# A nanobody against phospholipase A2

The target is phospholipase A2 from Bifurcata: MKIHWGLMVLLIYGVLKADGSLLEFGHMIRKLTGKTAFPYYTSYGCYCGLGGKGQPRDATDSCCFAHDCCYGKLKDCHTKTERYNYTIEGGNVTCGNGSQCETQICECDKTAAVCFRDNLDSYNKKYIFYPDTHCTEKTMPC

The starting binder is a nanobody, numbered sequentially along its chain: QVQLVESGGGLVQAEGSLRLSCLVSGDIFSLFLMGWYRQAPGKQREFVARIFFNDITHYADSVRGRFTISKDNSKKTLYLQMGSLQPEDTAVYYCRLLYNSDYWGQGTQVTVSS

Co-folded model of the target and the binder:
Amino acid sequence: MKIHWGLMVLLIYGVLKADGSLLEFGHMIRKLTGKTAFPYYTSYGCYCGLGGKGQPRDATDSCCFAHDCCYGKLKDCHTKTERYNYTIEGGNVTCGNGSQCETQICECDKTAAVCFRDNLDSYNKKYIFYPDTHCTEKTMPC
Amino acid sequence: QVQLVESGGGLVQAEGSLRLSCLVSGDIFSLFLMGWYRQAPGKQREFVARIFFNDITHYADSVRGRFTISKDNSKKTLYLQMGSLQPEDTAVYYCRLLYNSDYWGQGTQVTVSS
Repeated sequence: MKIHWGLMVLLIYGVLKADGSLLEFGHMIRKLTGKTAFPYYTSYGCYCGLGGKGQPRDATDSCCFAHDCCYGKLKDCHTKTERYNYTIEGGNVTCGNGSQCETQICECDKTAAVCFRDNLDSYNKKYIFYPDTHCTEKTMPC
Repeated sequence: QVQLVESGGGLVQAEGSLRLSCLVSGDIFSLFLMGWYRQAPGKQREFVARIFFNDITHYADSVRGRFTISKDNSKKTLYLQMGSLQPEDTAVYYCRLLYNSDYWGQGTQVTVSS
């Protein structure tokens, strides 16, 4: 009984989270960095991927902290799946027209993907699949 | 709104020195991760130096030993002390703050003549 309810809640929650900007963000990441979002940015450090506590491990992880904060400003948007329009030309991302939520989500994702590219020089594979039990510092406010 | 304003750029002869400053104005809780980037004509913007809230620093190989990044939290100001300047250091230098968003300045021109 509880296992069925817990599994249904997890599946519904996972689908809702996955329906947001994840596909657009993942494609943007690949285009700007040459790395796929999974596994290179979905489990990195203390802030890239699920969860977020402690202090970022490095510049790449700090991009994720800022991205989490950016999404946090969009409280009214997280209740719906929204896709957004964007273009990439010569490594420049331009968010297209859309609803306020769509445009703001796109701007958050653009900022993070550009941030990842700009910090590739310090990207460190040791932070892939980083255990959250190592994120023990005082959590920073947004 | 948070704004970053660079100053201290200019024309200097090779082997000279300059000190760049970046004033952070507006309501920001932390100067968590700040840095300097530069863009030479016809080239892509490249990393120069960064400093974390706990004063850990990183430098691009091309400037290590010649440039020093520092900050003053009470003045909300980031610095770049540039020594032994070479013509290859000619660029527009940009200040960056990464915390709850990715903030950039408008840049200051540094020109090193031979």

All structures and outcomes here are computed by a structural model, and remain plausible but untested predictions.

## The CDR loops and the target's helices

The first step applies R50Y, L98P and N100K to the starting design, our initial template. Arg50 forms a hydrogen bond with the target's Asn119 and a salt bridge with Asp121. Leu98 rests on the target's Ser62, Cys63, Ala66 and Cys115, and Asn100 on Cys69 and Cys142. The variant comes out behind in the prediction, with no reliable placement. Losing the salt bridge or constraining CDR3 with proline could be responsible.

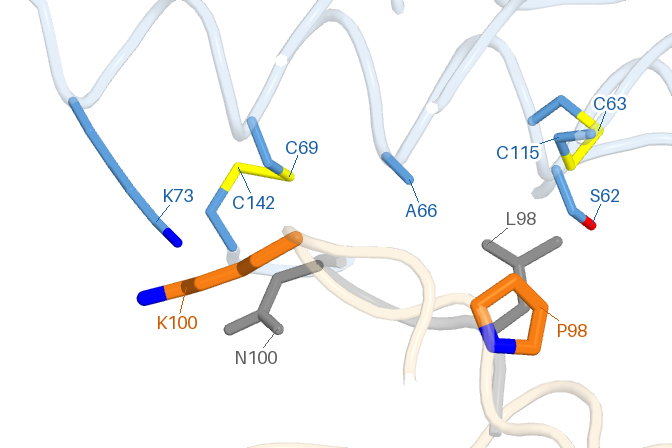
N100K and L98P on the earlier pose near the target's Ser62, Ala66 and Cys69, with old side chains gray, new ones orange and target residues blue. Here and below, any dashes link polar atoms that lie close in one sampled model; the text follows the consensus of the predictions, so the two can differ.

Next come F29Y, S30R and D102E. Phe29 lies against the target's Pro141 and Asp102 against Thr111, while Ser30 has no lasting partner. The prediction puts this variant ahead, and it becomes the template. Tyr29 and Glu102 keep those contacts, and Arg30 hydrogen-bonds to the target's Gln55, although Leu98 leaves Cys115. Arginine's reach may help, but its contribution is not isolated.

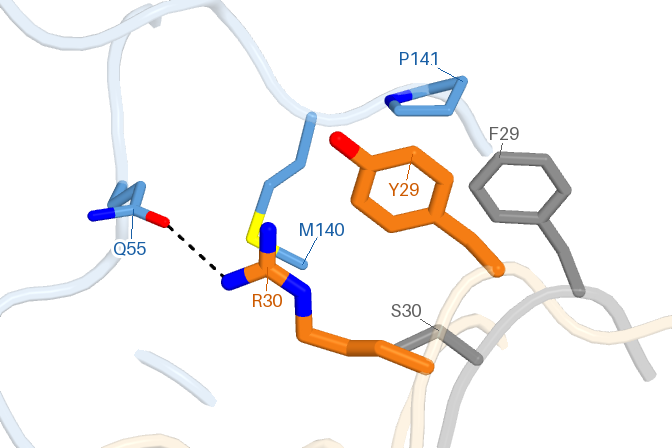
F29Y and S30R beside the target's Gln55, Met140 and Pro141.

R50L, F53L and L98F alter Arg50, now also bonded to the target's Asp118 backbone, Phe53, which meets the target's Gln55, and Leu98 on the helix. The result falls far behind, and the model cannot settle on a complex. Leucine cannot supply arginine's polar bonds, and phenylalanine may crowd position 98.

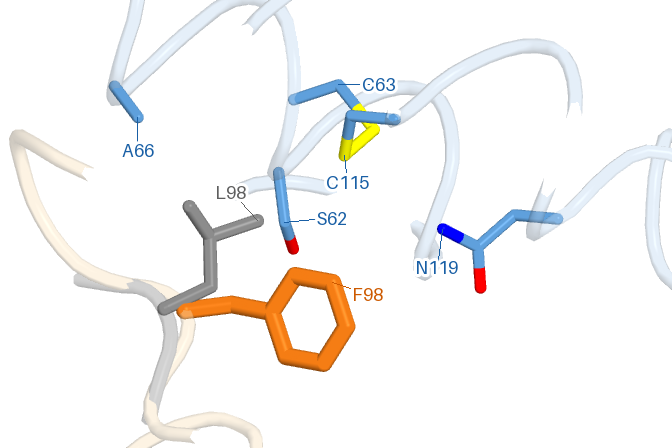
L98F on the earlier pose, among the target's Ser62, Cys63, Ala66 and Cys115.

## Around the target's C-terminal tail

The following step pairs Y99F with S101D. Tyr99 contacts the target's Phe65 and Met140 and hydrogen-bonds to the Pro141 backbone; Ser101 only grazes Ala66 and Lys73. This pair comes out behind, in a different pose. Phe99 moves to the target's Cys69, Cys70 and Lys73, its backbone bonding to Thr111, while Asp101 approaches the target's Glu107. Both the missing hydroxyl and charge repulsion are plausible causes.

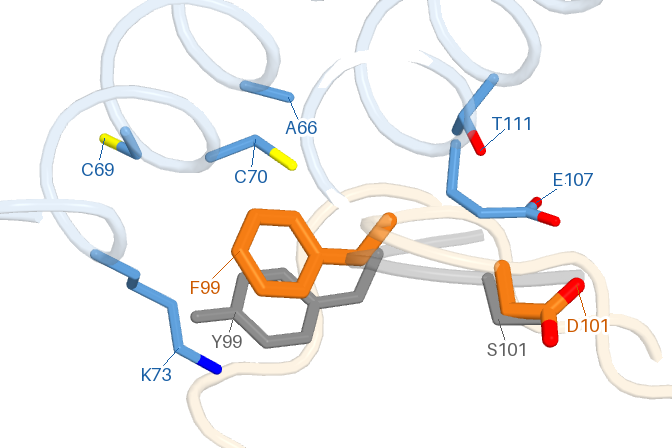
Y99F and S101D near the target's Cys69, Lys73, Glu107 and Thr111, with the old binder overlaid on the new pose.

Y29E and R96S replace the ring on the target's Pro141 and an arginine that brushes the target's Cys115. In the prediction the variant trails the template, and its position is uncertain. Glutamate probably covers proline less well than a ring does, and both changes make the binder more negative against a partly acidic surface.

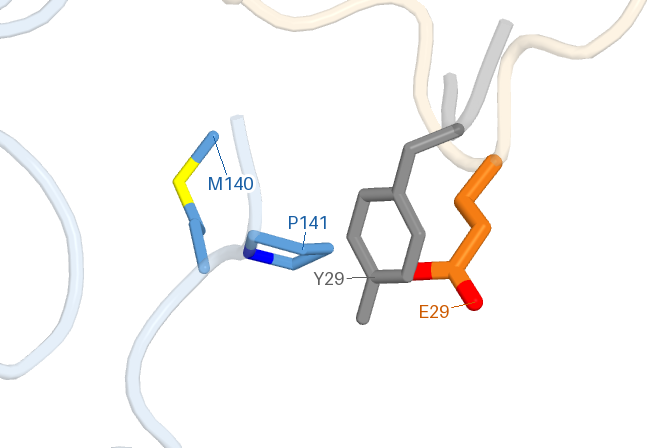
Y29E beside the target's Met140 and Pro141.

With F53S and E102N, the affected contacts are Phe53 on the target's Gln55 and Glu102 on Thr111. The design lands far behind, without a dependable pose. Shorter side chains may lose both contacts, though these alone hardly explain so large a drop.

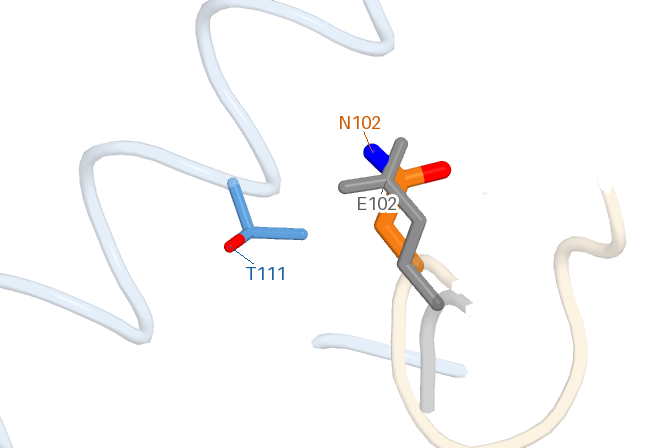
E102N next to the target's Thr111.

F32Q, F52L and N100Y involve all three loops. Phe32 touches the target's Pro56, Ser62 and Met140, Phe52 touches Ala59, and Asn100 touches Cys69 and Cys142. Together they come out ahead in the prediction and are carried forward. Gln32 now meets the target's Phe65, Leu52 covers Asp58 and Ala59, and Tyr100 adds Lys73. Arg30 reaches the target's Met140 and Pro141 backbone, while Leu98 and Tyr99 lose contacts. Removing two bulky rings may let the binder reseat, but no single change can be credited.

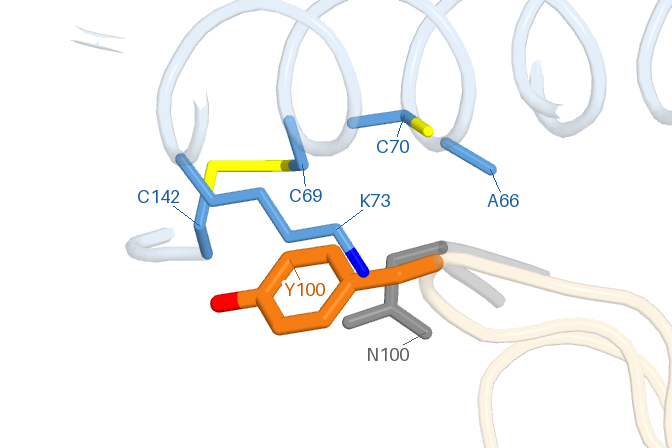
N100Y near the target's Cys69, Lys73 and Cys142, with the old binder overlaid on the new pose.

## The helical face at Ala66 and Cys115

In this template, Leu98 sits on the target's Ala66 and Cys115, and Tyr99 only skims Ala66 and Cys142. Changing them by L98Y and Y99P leaves the variant far behind, with no trustworthy placement. A ring may be too large at 98, and proline may distort the loop.

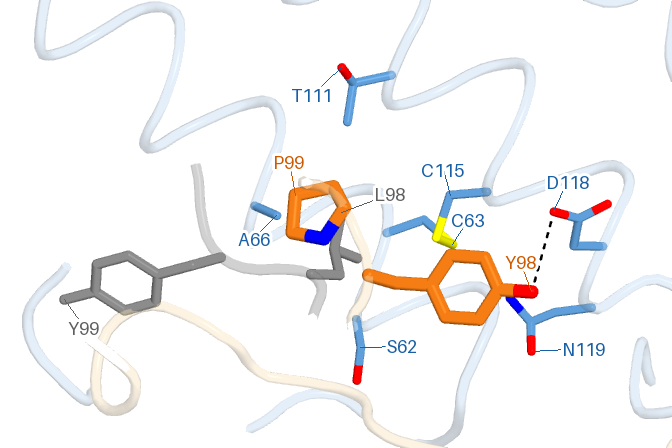
L98Y and Y99P facing the target's Ser62, Ala66, Thr111 and Cys115.

R96K and L98Q act on Arg96, now salt-bridged to the target's Asp118, and again on Leu98. The prediction comes out about level, so the template stays. Lys96 keeps the bridge and Gln98 still touches the target's Cys115. Tyr99 gains the target's Phe65 and Ala66, and Tyr100 trades Cys142 for Cys70. Positive charge appears sufficient at 96, and 98 seems to tolerate some polarity.

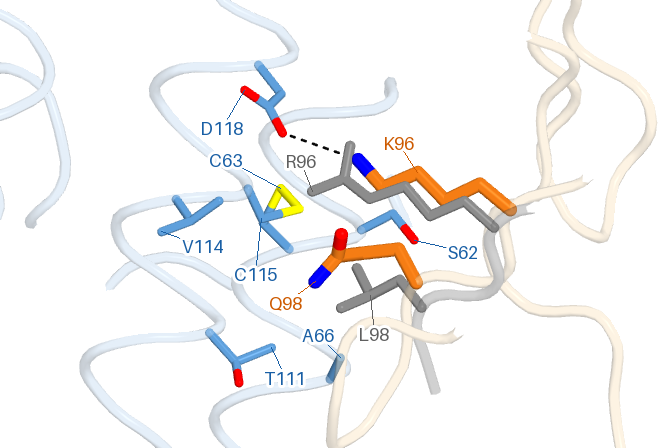
L98Q and R96K near the target's Ala66, Cys115 and Asp118.

The next step, L52Q with Y99G, replaces the leucine on the target's Asp58 and Ala59 along with the lightly engaged Tyr99. It comes out far behind. Gln52 retains only Ala59, and Gly99 makes glancing contacts. Tyr100 gains the target's Ala66, but Leu98 loses its packing and Arg30 its bond to the target's Pro141. Glycine may loosen CDR3 enough to unseat its neighbor.

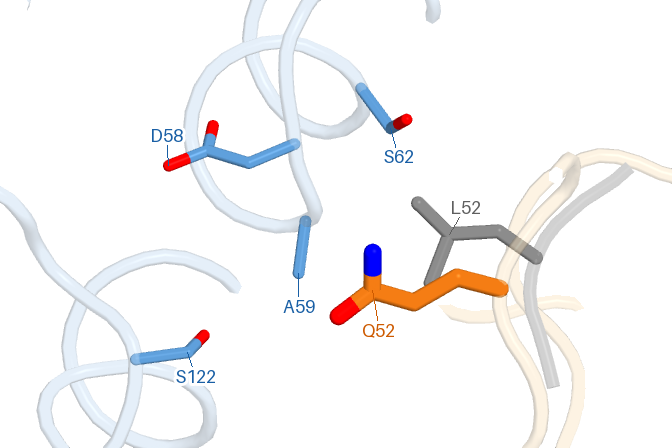
L52Q beside the target's Asp58 and Ala59.

Y29L, L98G and S101R alter Tyr29 on the target's Pro141, Leu98 on Ala66 and Cys115, and Ser101 at the fringe of Thr111. The prediction places this variant far behind and finds no convincing complex. Glycine probably leaves a gap against the helices, though either other change could contribute.

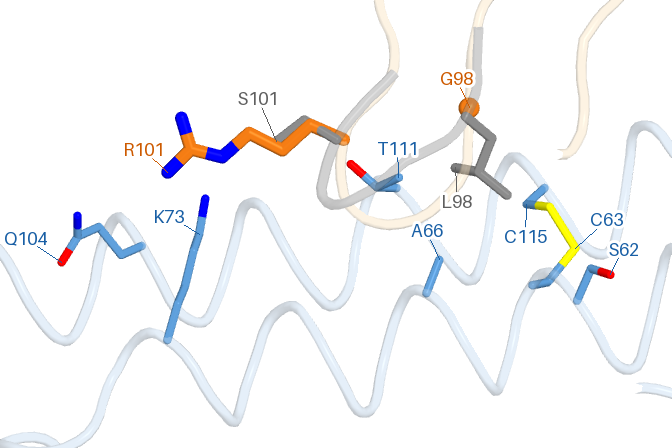
L98G and S101R on the earlier pose, near the target's Ala66, Lys73, Thr111 and Cys115.

## The polar patch at Asp118, Asn119 and Asp121

R50S, Y99N and Y100W are tried together. Arg50 bonds to the target's Asp118, Asn119 and Asp121, Tyr99 lies loosely by Ala66 and Cys142, and Tyr100 covers Cys69, Lys73 and Cys142. Far behind in the prediction, the variant has no well-defined pose. Serine lacks the length and charge to maintain arginine's network, which may outweigh the CDR3 changes.

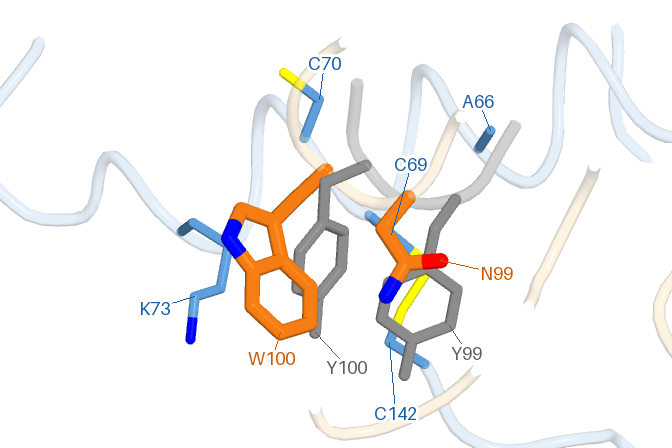
Y100W and Y99N near the target's Ala66, Cys69, Lys73 and Cys142.

Another step combines L33F, R50N and S101D. Besides Arg50, it affects Leu33, lightly touching the target's Ala59, Cys115 and Asn119, and Ser101 near Thr111. This too comes out far behind, its placement unresolved. Every replacement of Arg50 accompanies such uncertainty, suggesting an anchor, although none is tested alone.

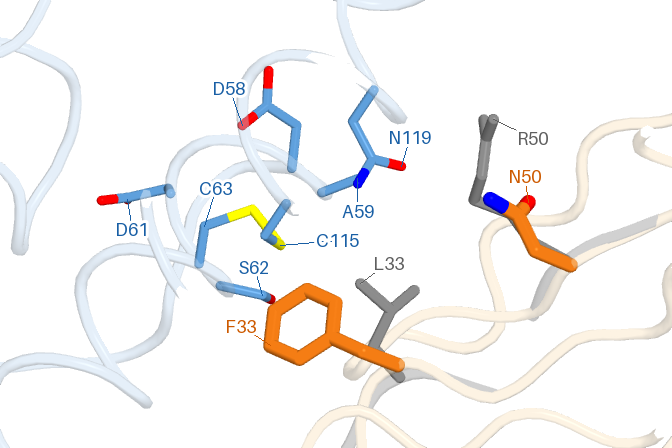
R50N and L33F on the earlier pose, near the target's Ala59, Ser62, Cys115 and Asn119.

## The tip of CDR3

Y99S and Y100L remove the adjacent rings, one loosely by the target's Ala66, the other on Cys69, Lys73 and Cys142. The prediction puts the pair behind. Ser99 bonds through its backbone to the target's Thr111, and Leu100 merely brushes Cys70, Glu107 and Thr111. The loop apparently drifts from the target's tail.

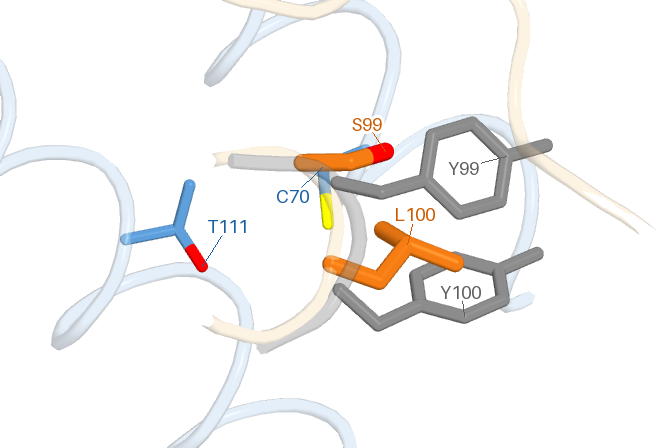
Y100L and Y99S near the target's Cys70 and Thr111, with the old binder overlaid on the new pose.

L52A, Y99W and S101N change Leu52 on the target's Asp58 and Ala59, plus the lightly contacting Tyr99 and Ser101. The variant ends far behind, with no credible pose. Alanine may cover too little at 52, and tryptophan may not fit where tyrosine does.

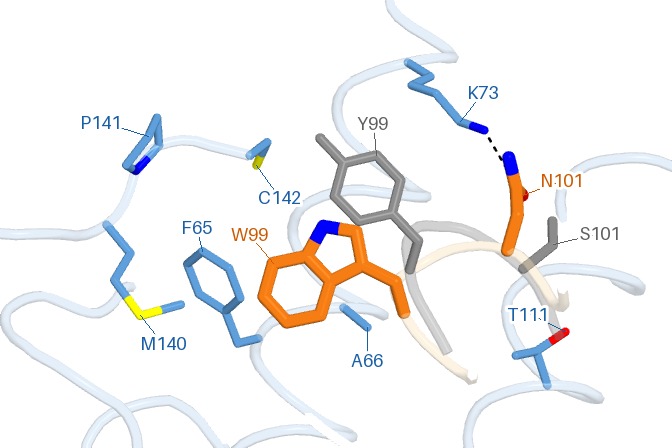
Y99W and S101N near the target's Phe65, Thr111, Met140 and Pro141.

L98T shortens the residue on the target's Ala66 and Cys115, while Y100N restores the starting residue in place of the ring on Cys69, Lys73 and Cys142. This design comes out far ahead in the prediction and becomes the template. Thr98 touches the helices only lightly, and Asn100 keeps Cys69 and Cys142. Tyr29 and Gln32 gain the target's Met140, Gln32 leaves Phe65, and Arg30 returns from the tail to Gln55. The smaller pair may improve the overall seating, so Tyr100's earlier gain may have come from its companion changes.

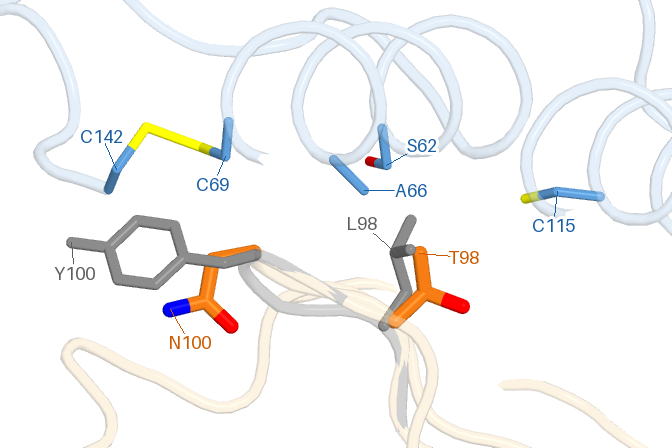
Y100N and L98T near the target's Ala66, Cys69, Cys115 and Cys142, with the old binder overlaid on the new pose.

R30S, H58T and T98N replace Arg30, bonded to the target's Gln55, His58, resting on Ser122, and Thr98. The variant falls far behind in the prediction. Ser30 has no steady partner, Thr58 only grazes the target's Asp121, and Asn98 stays marginal. Phe53 gains the target's Gln55, but Arg96 loses its bridge to Asp118. These accumulated losses probably explain the decline.

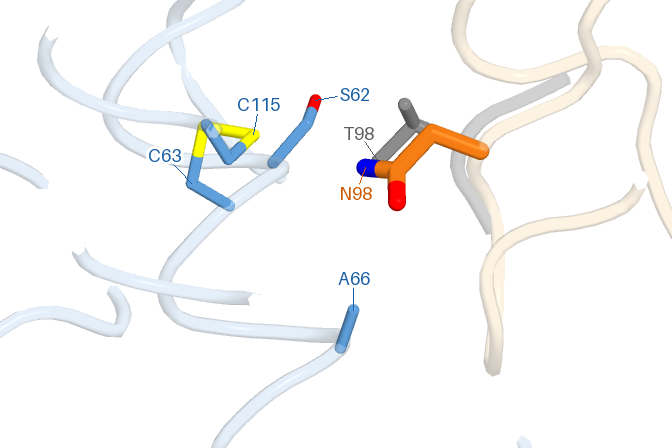
T98N among the target's Ser62, Cys63, Ala66 and Cys115.

## The interface as a whole

The best design carries F29Y, S30R, F32Q, F52L, L98T and D102E, and comes out far ahead of the start, with a confidently predicted interface: QVQLVESGGGLVQAEGSLRLSCLVSGDIYRLQLMGWYRQAPGKQREFVARILFNDITHYADSVRGRFTISKDNSKKTLYLQMGSLQPEDTAVYYCRLTYNSEYWGQGTQVTVSS

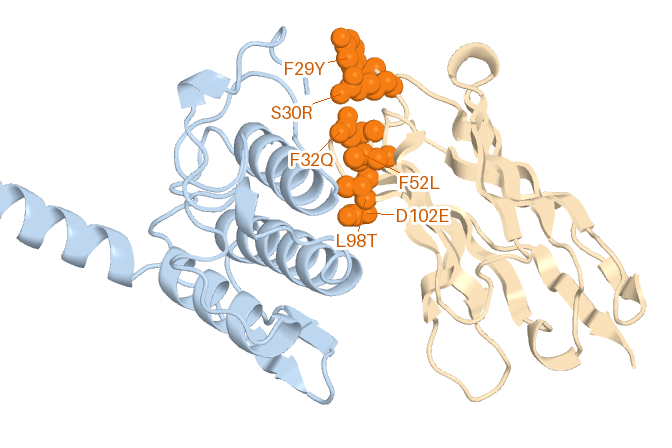
The final complex, with the target pale blue, the binder pale orange and side chains that differ from the start as orange spheres.

The predictions favor positive charge facing the target's acidic patch: Arg50 for Asp118, Asn119 and Asp121, and arginine or lysine at binder position 96 for Asp118. They favor Tyr99, which here lies against the target's Phe65, Met140 and Cys142 and bonds to the Pro141 backbone; every variant replacing it falls behind. An aromatic residue at binder position 29 covers the same tail.

Around these, Arg30 and Gln32 offer hydrogen bonds to the target's Gln55 and Ser62. Leu33 and Leu52 pack on the target's Ala59 and Asp58, His58 on Ser122, and Glu102 on Thr111. Compact Thr98 and Asn100 suit the helical face and the target's Cys69 and Cys142.

Since changes always come in groups, these preferences are inferences. The predictions disfavor rings at binder position 98, glycine or proline at 98 or 99, an acid at 101, and above all the loss of Arg50 or Tyr99.